Minibinder recognition of an aromatic-ring-hydroxylating dioxygenase beta subunit

A leucine in a loop, just ahead of a short strand, lay at the centre of the site on this target, the beta subunit of an aromatic-ring-hydroxylating dioxygenase from Burkholderiales. The starting design, a 79-residue minibinder, met that leucine with both its second helix and its third strand. All structures and binding effects described here were predicted by computation, and none was measured in an experiment.

Target sequence: MRHDDEDLDKLGRLLLAQEAACLDERRWDDWLNLYSAQCEYWVPMWRTEEKLTSDPQRELSHIYYASRAGLEDRVMRIRTQRSPSSVPLPRTVHVIGYTLLEPSPGREASVDRFSMRSAWTCHVFLPAARQAHVLFGLSQYEFRFEDDAWRIGRRRTQLQNDYIPTMVDIYCL

Starting binder sequence: MKLEKGHGIQIQLPGHNEELIKLAEKFLEKAKKAKTKKELFSEADKFVKKAREIMKKHGFDPDSSESKKKNRSIPINVI

Computed backbone of the complex, before any changes:
Amino acid sequence: MRHDDEDLDKLGRLLLAQEAACLDERRWDDWLNLYSAQCEYWVPMWRTEEKLTSDPQRELSHIYYASRAGLEDRVMRIRTQRSPSSVPLPRTVHVIGYTLLEPSPGREASVDRFSMRSAWTCHVFLPAARQAHVLFGLSQYEFRFEDDAWRIGRRRTQLQNDYIPTMVDIYCL
Amino acid sequence: MKLEKGHGIQIQLPGHNEELIKLAEKFLEKAKKAKTKKELFSEADKFVKKAREIMKKHGFDPDSSESKKKNRSIPINVI
């Protein structure tokens, strides 16, 4: 762990908390602004009980977007009720568990970027059905300093309980 | 170009190539009928393989450094 890692850990934890709060409070524009315009957002899909999608360019994912434009499209669909599984929108609470700083593979260490992984759960309530469930997973983030703010440049989320296909959208991850 | 069928299969095509669009539409119809995850992945793998061949035939190698920087691959999302 680097000499200044305690400060980066605190910063990363704050960014994760801000994302969770934006999603739980349905603050979509604030949520989108946490992301770099050139971000990568990836939720691989379990192909088998032991193997995840390893190449989003050649295999199915729950979600893969190579820029923020895809996330903007998801938000637009939620706002216009064009996502049937999101009507009425589920109520959520994200709980962030452990966080760990990570080296950024294949690139130089830099004061304007750092990587973090986290474990999380999301409690989801479906108002129409009066039913609740929990999603949980492991996420890897790269944060980048851009335009006077720290932003999410890359997010890879491994969903550990894959209730495929009906239970996954941005607000519950 | 985004093509979407039913409850969350979305394909992002690199432009408006008619051969790719036709292939994507055929895949979306097959994916809608898939009864298992294994069937869905099988059809998706076939689609991606054929789509990448079409891209290479038209001079857009999806594995080149330029294509990776421009993200000219064909993501398939299941949401």

Each candidate carried one replacement in the binder and was compared with the baseline, the best design up to that point.

1. F41Y added a hydroxyl to a second-helix phenylalanine that rested against target M45, W46, R47 and L60. The candidate ranked far lower than the starting design and could not be placed on the target with confidence. The surroundings of the ring may have offered neither room nor a hydrogen-bond partner for the hydroxyl.

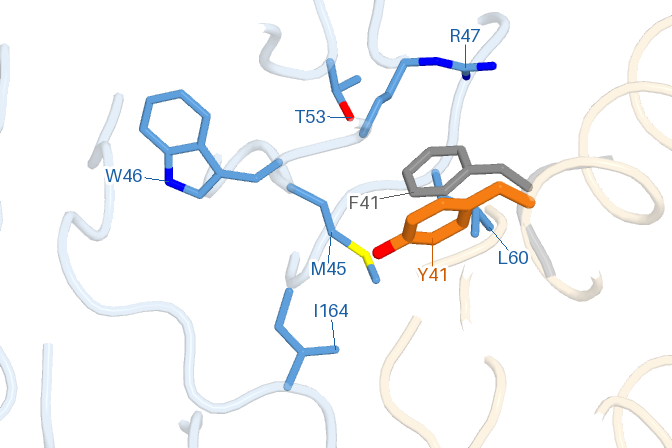
F41Y laid onto the earlier pose near target M45, W46, R47 and L60, with the old side chain in gray, the new one in orange and target residues in blue. The close-ups each come from a single predicted structure, whose polar contacts are dashed; the description keeps to bonds found in a majority of the models.

2. A44V enlarged an alanine on the same helix that touched target L60. The modelled interface deteriorated. Valine only grazed target R58 and L60, and binder R52, V78 and I79 lost their packing against target R58, M45 and I63, respectively. The branched side chain probably disturbed the close approach of the helix.

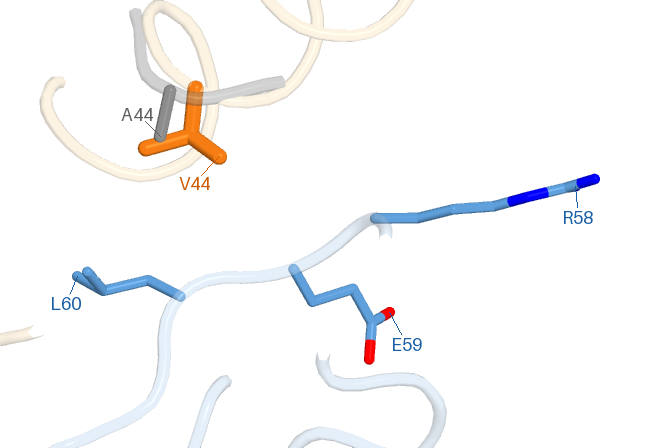
A44V beside target R58, E59 and L60.

3. L40D put a carboxylate in place of a helical leucine that also lay against target L60. This replacement was expected to hurt severely. No reliable pose emerged, plausibly because aspartate gave up a hydrophobic contact and brought charge next to a nonpolar side chain.

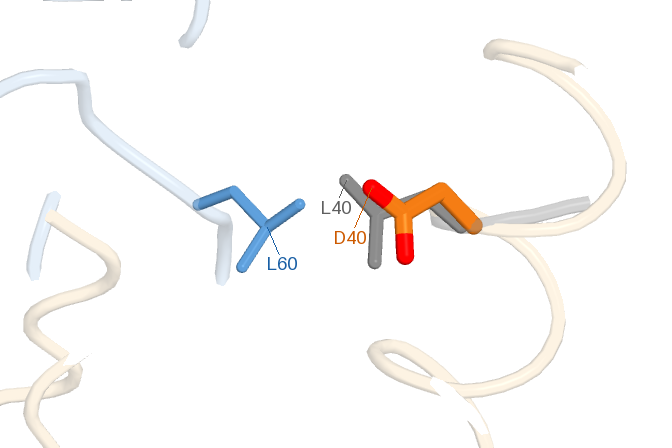
L40D laid onto the earlier pose, with target L60.

4. N77V replaced a third-strand asparagine that contacted target I63 and Y64 and hydrogen-bonded to the Y64 backbone. The ranking was essentially unchanged, and the baseline stayed. Valine leaned on target L60 instead, while binder I79 lost contact with target I63. The new nonpolar contact may have offset the losses.

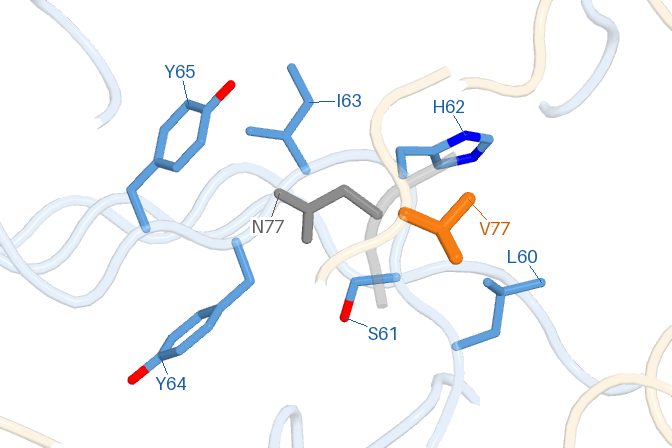
N77V alongside target residues L60 through Y65.

5. S73G removed the side chain of a loop serine that touched target Q57 and hydrogen-bonded to it. The modelled interface improved, and S73G was carried forward in the baseline. Glycine bonded to Q57 through its backbone, and binder Q12 gained a hydrogen bond to the backbone of target Y64. Glycine's wider range of backbone angles may have let the loop settle more comfortably.

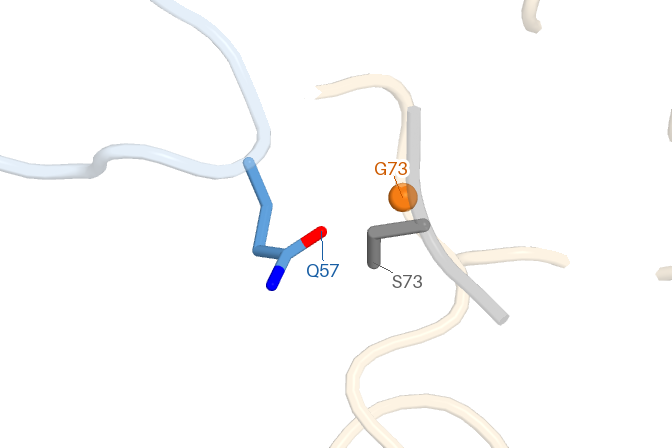
S73G beside target Q57.

6. R72Y exchanged a loop arginine that only brushed target Q57 for tyrosine. The candidate ranked about level with the S73G baseline and was not retained. Tyrosine found no lasting target contact, although binder H7 gained contacts with target P84 and M167. Position 72 seemed to contribute little to recognition.

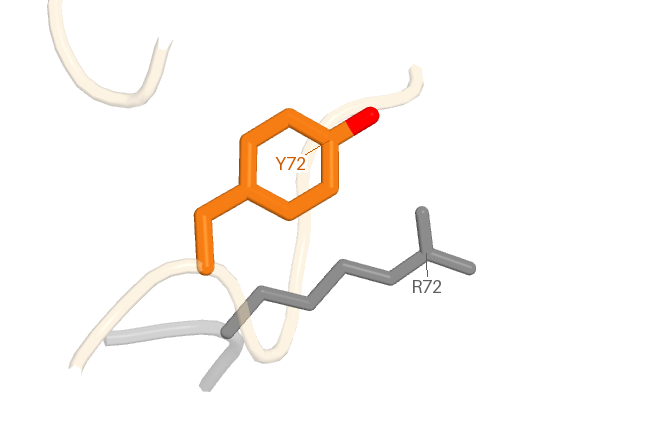
R72Y, with no target residue near enough to be drawn.

7. V78I extended a third-strand valine that touched target M45 and L60 and paired with the backbone of target S61 and H62. It ranked lower. Isoleucine preserved the packing and strand pairing, but a further hydrogen bond from its backbone to H62 disappeared. The extra carbon may have shifted a closely fitted strand.

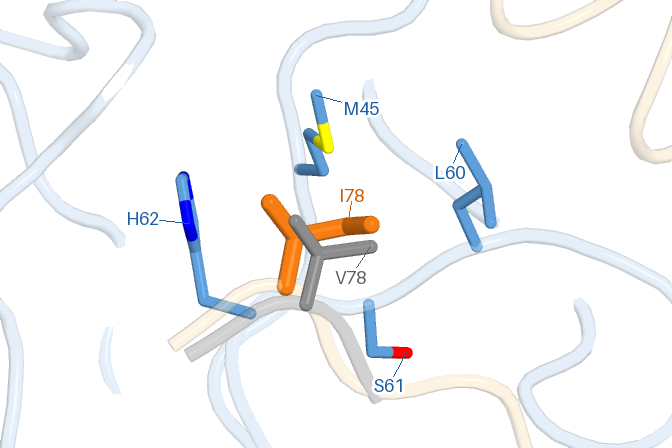
V78I among target M45, L60, S61 and H62.

8. A44L placed leucine at the helical alanine facing target L60. The modelled interface deteriorated sharply, leaving no trustworthy pose. Taken with A44V, this suggested a limit on space at position 44, since the larger side chain brought the larger penalty.

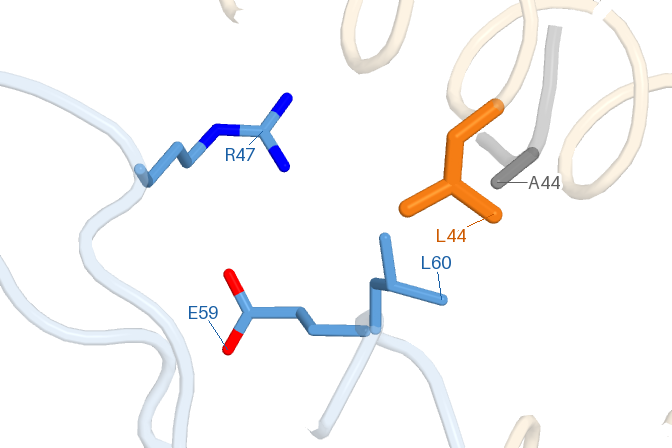
A44L with target R47, E59 and L60.

9. D63E lengthened a loop aspartate that formed a salt bridge with target R58. The replacement was expected to hurt. Glutamate kept the bridge and binder R52 gained a hydrogen bond to the backbone of target Q57, but binder Q12 lost its bond to target Y64. Holding the same charge pair with a longer side chain may have forced adjustments elsewhere.

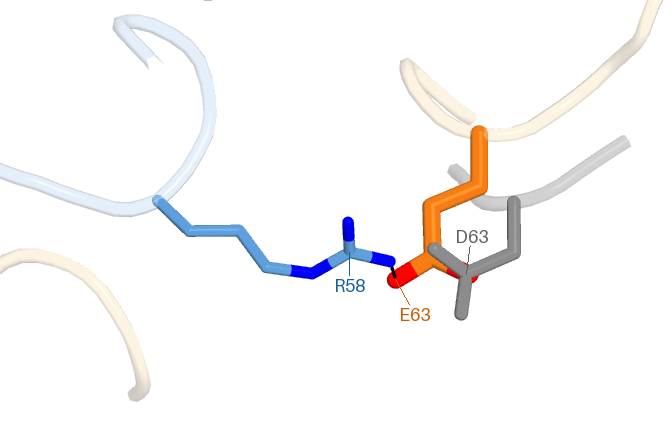
D63E beside target R58.

10. I74A shortened a loop isoleucine whose backbone hydrogen-bonded to that of target Q57. This candidate ranked below the baseline. Alanine touched target Y64 instead, and the binder lost the bond from Q12 to target Y64, the pairing of I76 with target S61 and the contact of V78 with target M45. Isoleucine had probably helped to position the loop and the following strand.

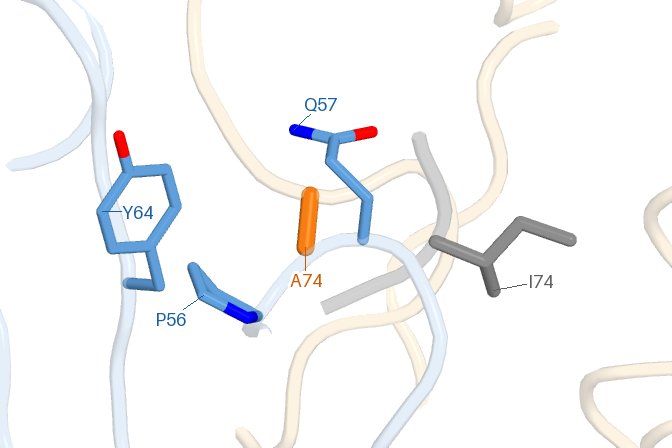
I74A near target P56, Q57 and Y64, with the old binder laid onto the new pose.

11. I76Y introduced an aromatic ring at a strand isoleucine that lay against target L60 and paired with the backbone of target S61. The modelled interface deteriorated. Tyrosine still touched L60, but the pairing was lost, as were hydrogen bonds from binder Q12, K37 and V78. Gains elsewhere, including a salt bridge from binder K37 to target E49, did not compensate. The ring was probably too bulky for the strand to stay aligned.

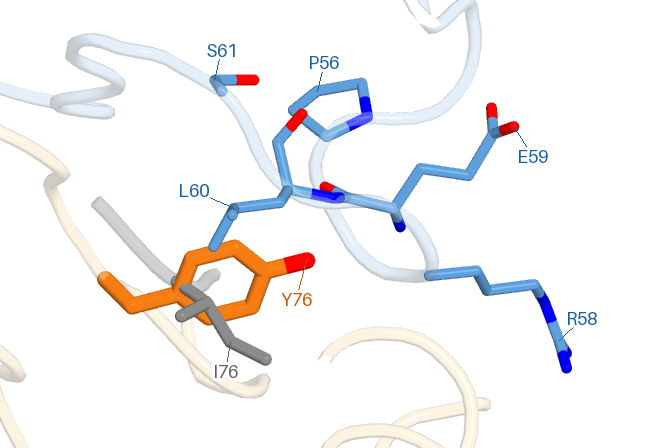
I76Y with target P56, R58, E59, L60 and S61.

12. N77E put a negative charge at the strand asparagine, which in this baseline touched target I63 and bonded to the backbone of target Y64. The candidate ranked lower. Glutamate held no stable target contact, binder Q12 and P75 lost their interactions with Y64, and binder V78 parted from target M45. Since valine had been tolerated earlier, the likely problem was giving up the asparagine's contacts with nothing in exchange.

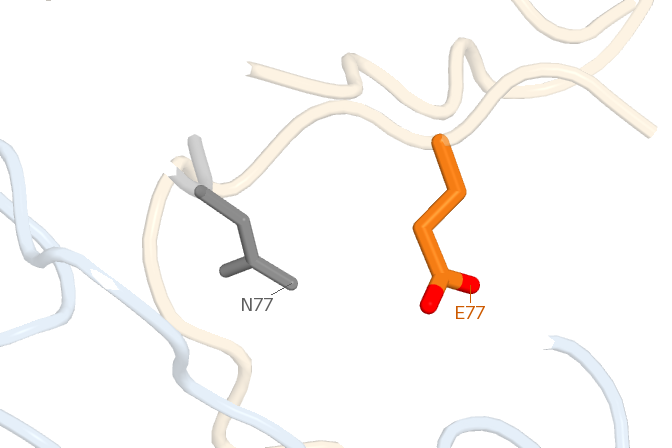
N77E with the old binder laid onto the new pose and no target residue close enough to be drawn.

13. D45N neutralized a second-helix aspartate that formed a salt bridge with target R47. The change was expected to hurt greatly, and the placement of the binder became uncertain. Because asparagine is close to aspartate in size and shape, the result pointed to the negative charge as the important property.

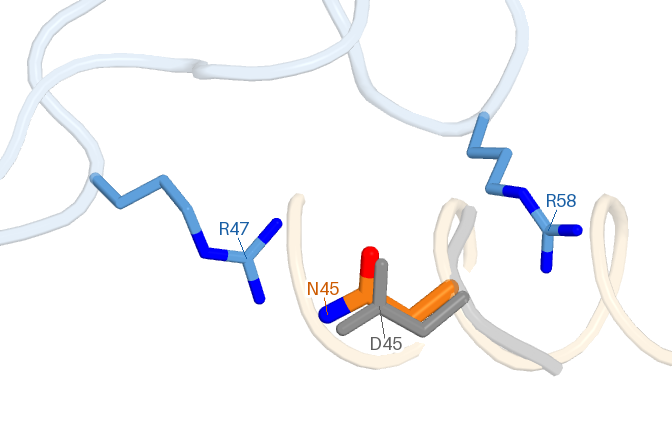
D45N laid onto the earlier pose, with target R47 and R58.

14. F41E substituted glutamate for the phenylalanine lying against target M45, W46, R47 and L60. It ranked far lower and yielded no dependable pose. A carboxylate presumably could not replace the broad nonpolar face of the ring, even with R47 nearby. Together with F41Y, this suggested a site that accepted polar groups poorly.

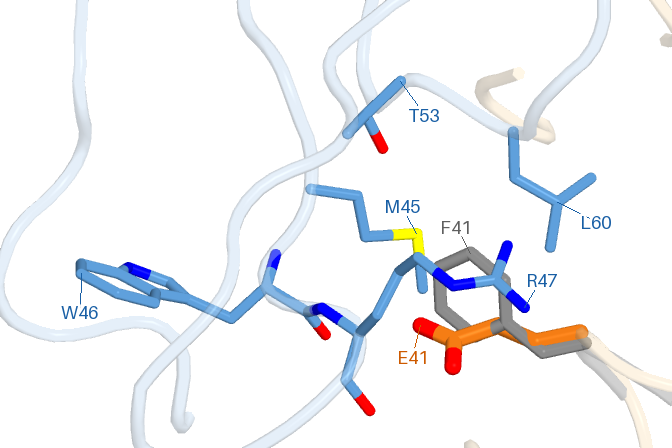
F41E laid onto the earlier pose among target M45, W46, R47, T53 and L60.

15. R52F replaced a second-helix arginine that rested against target R58, with their positive charges close together. The candidate ranked higher, and R52F joined S73G in the baseline. Phenylalanine kept the contact with R58. It probably relieved the repulsion while offering an aromatic face, which is generally a good partner for arginine.

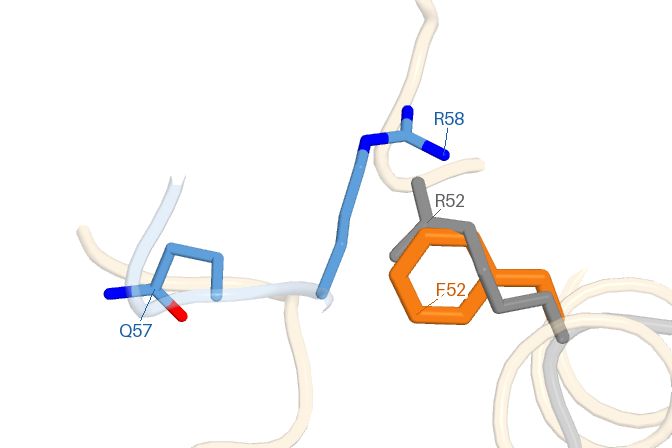
R52F beside target Q57 and R58.

16. I79H changed the binder's terminal isoleucine, which touched target I63 and R74, to histidine. The ranking hardly moved, and the replacement was not kept. Histidine traded that packing for a hydrogen bond to R74, apparently an even exchange.

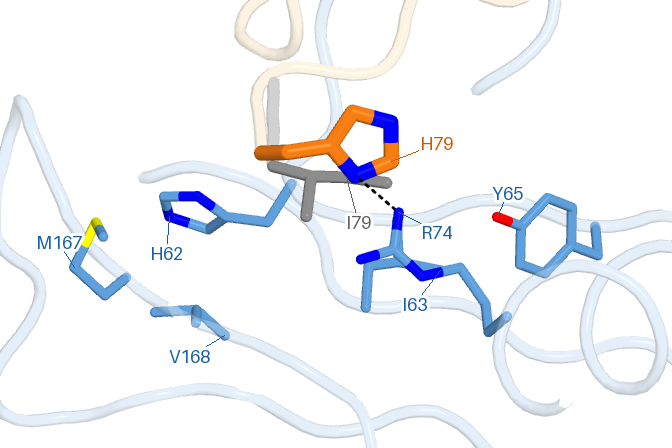
I79H near target H62, I63, Y65 and R74.

The best design overall was S73G+R52F, which ranked far higher than the starting design and had a confidently predicted interface.

Final binder sequence: MKLEKGHGIQIQLPGHNEELIKLAEKFLEKAKKAKTKKELFSEADKFVKKAFEIMKKHGFDPDSSESKKKNRGIPINVI

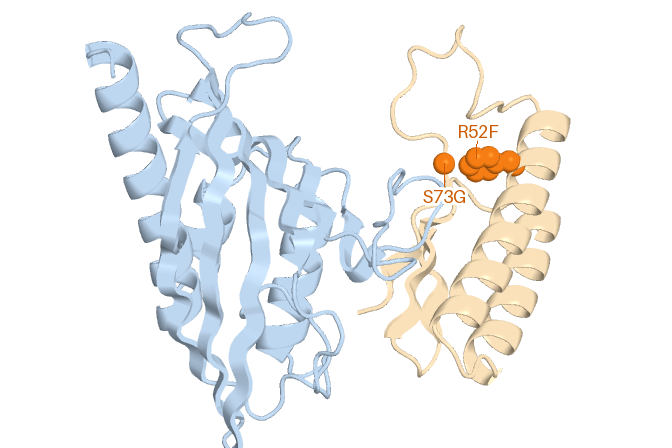
The final complex, with the target in pale blue, the binder in pale orange and the side chains that differ from the start as orange spheres.

The predictions favored a binder that fitted nonpolar side chains closely around target L60 and M45. On the binder's helix, that meant leucine at 40, phenylalanine at 41 and a small alanine at 44. On its strand, it meant isoleucine at 76 and valine at 78, with their backbones paired to target S61 and H62. In the preceding binder loop, glycine at 73 and isoleucine at 74 were preferred.

Around this core, the predictions favored binder D45 opposite target R47, and binder D63 with an uncharged aromatic ring at 52 beside target R58. Binder positions 72, 77 and 79 allowed some variation, although glutamate at 77 was disfavored. The changes to avoid were added polarity at 40 or 41, extra bulk at 44, 76 or 78, loss of the charge at 45, a longer acid at 63, a shortened side chain at 74 and a positive charge facing target R58.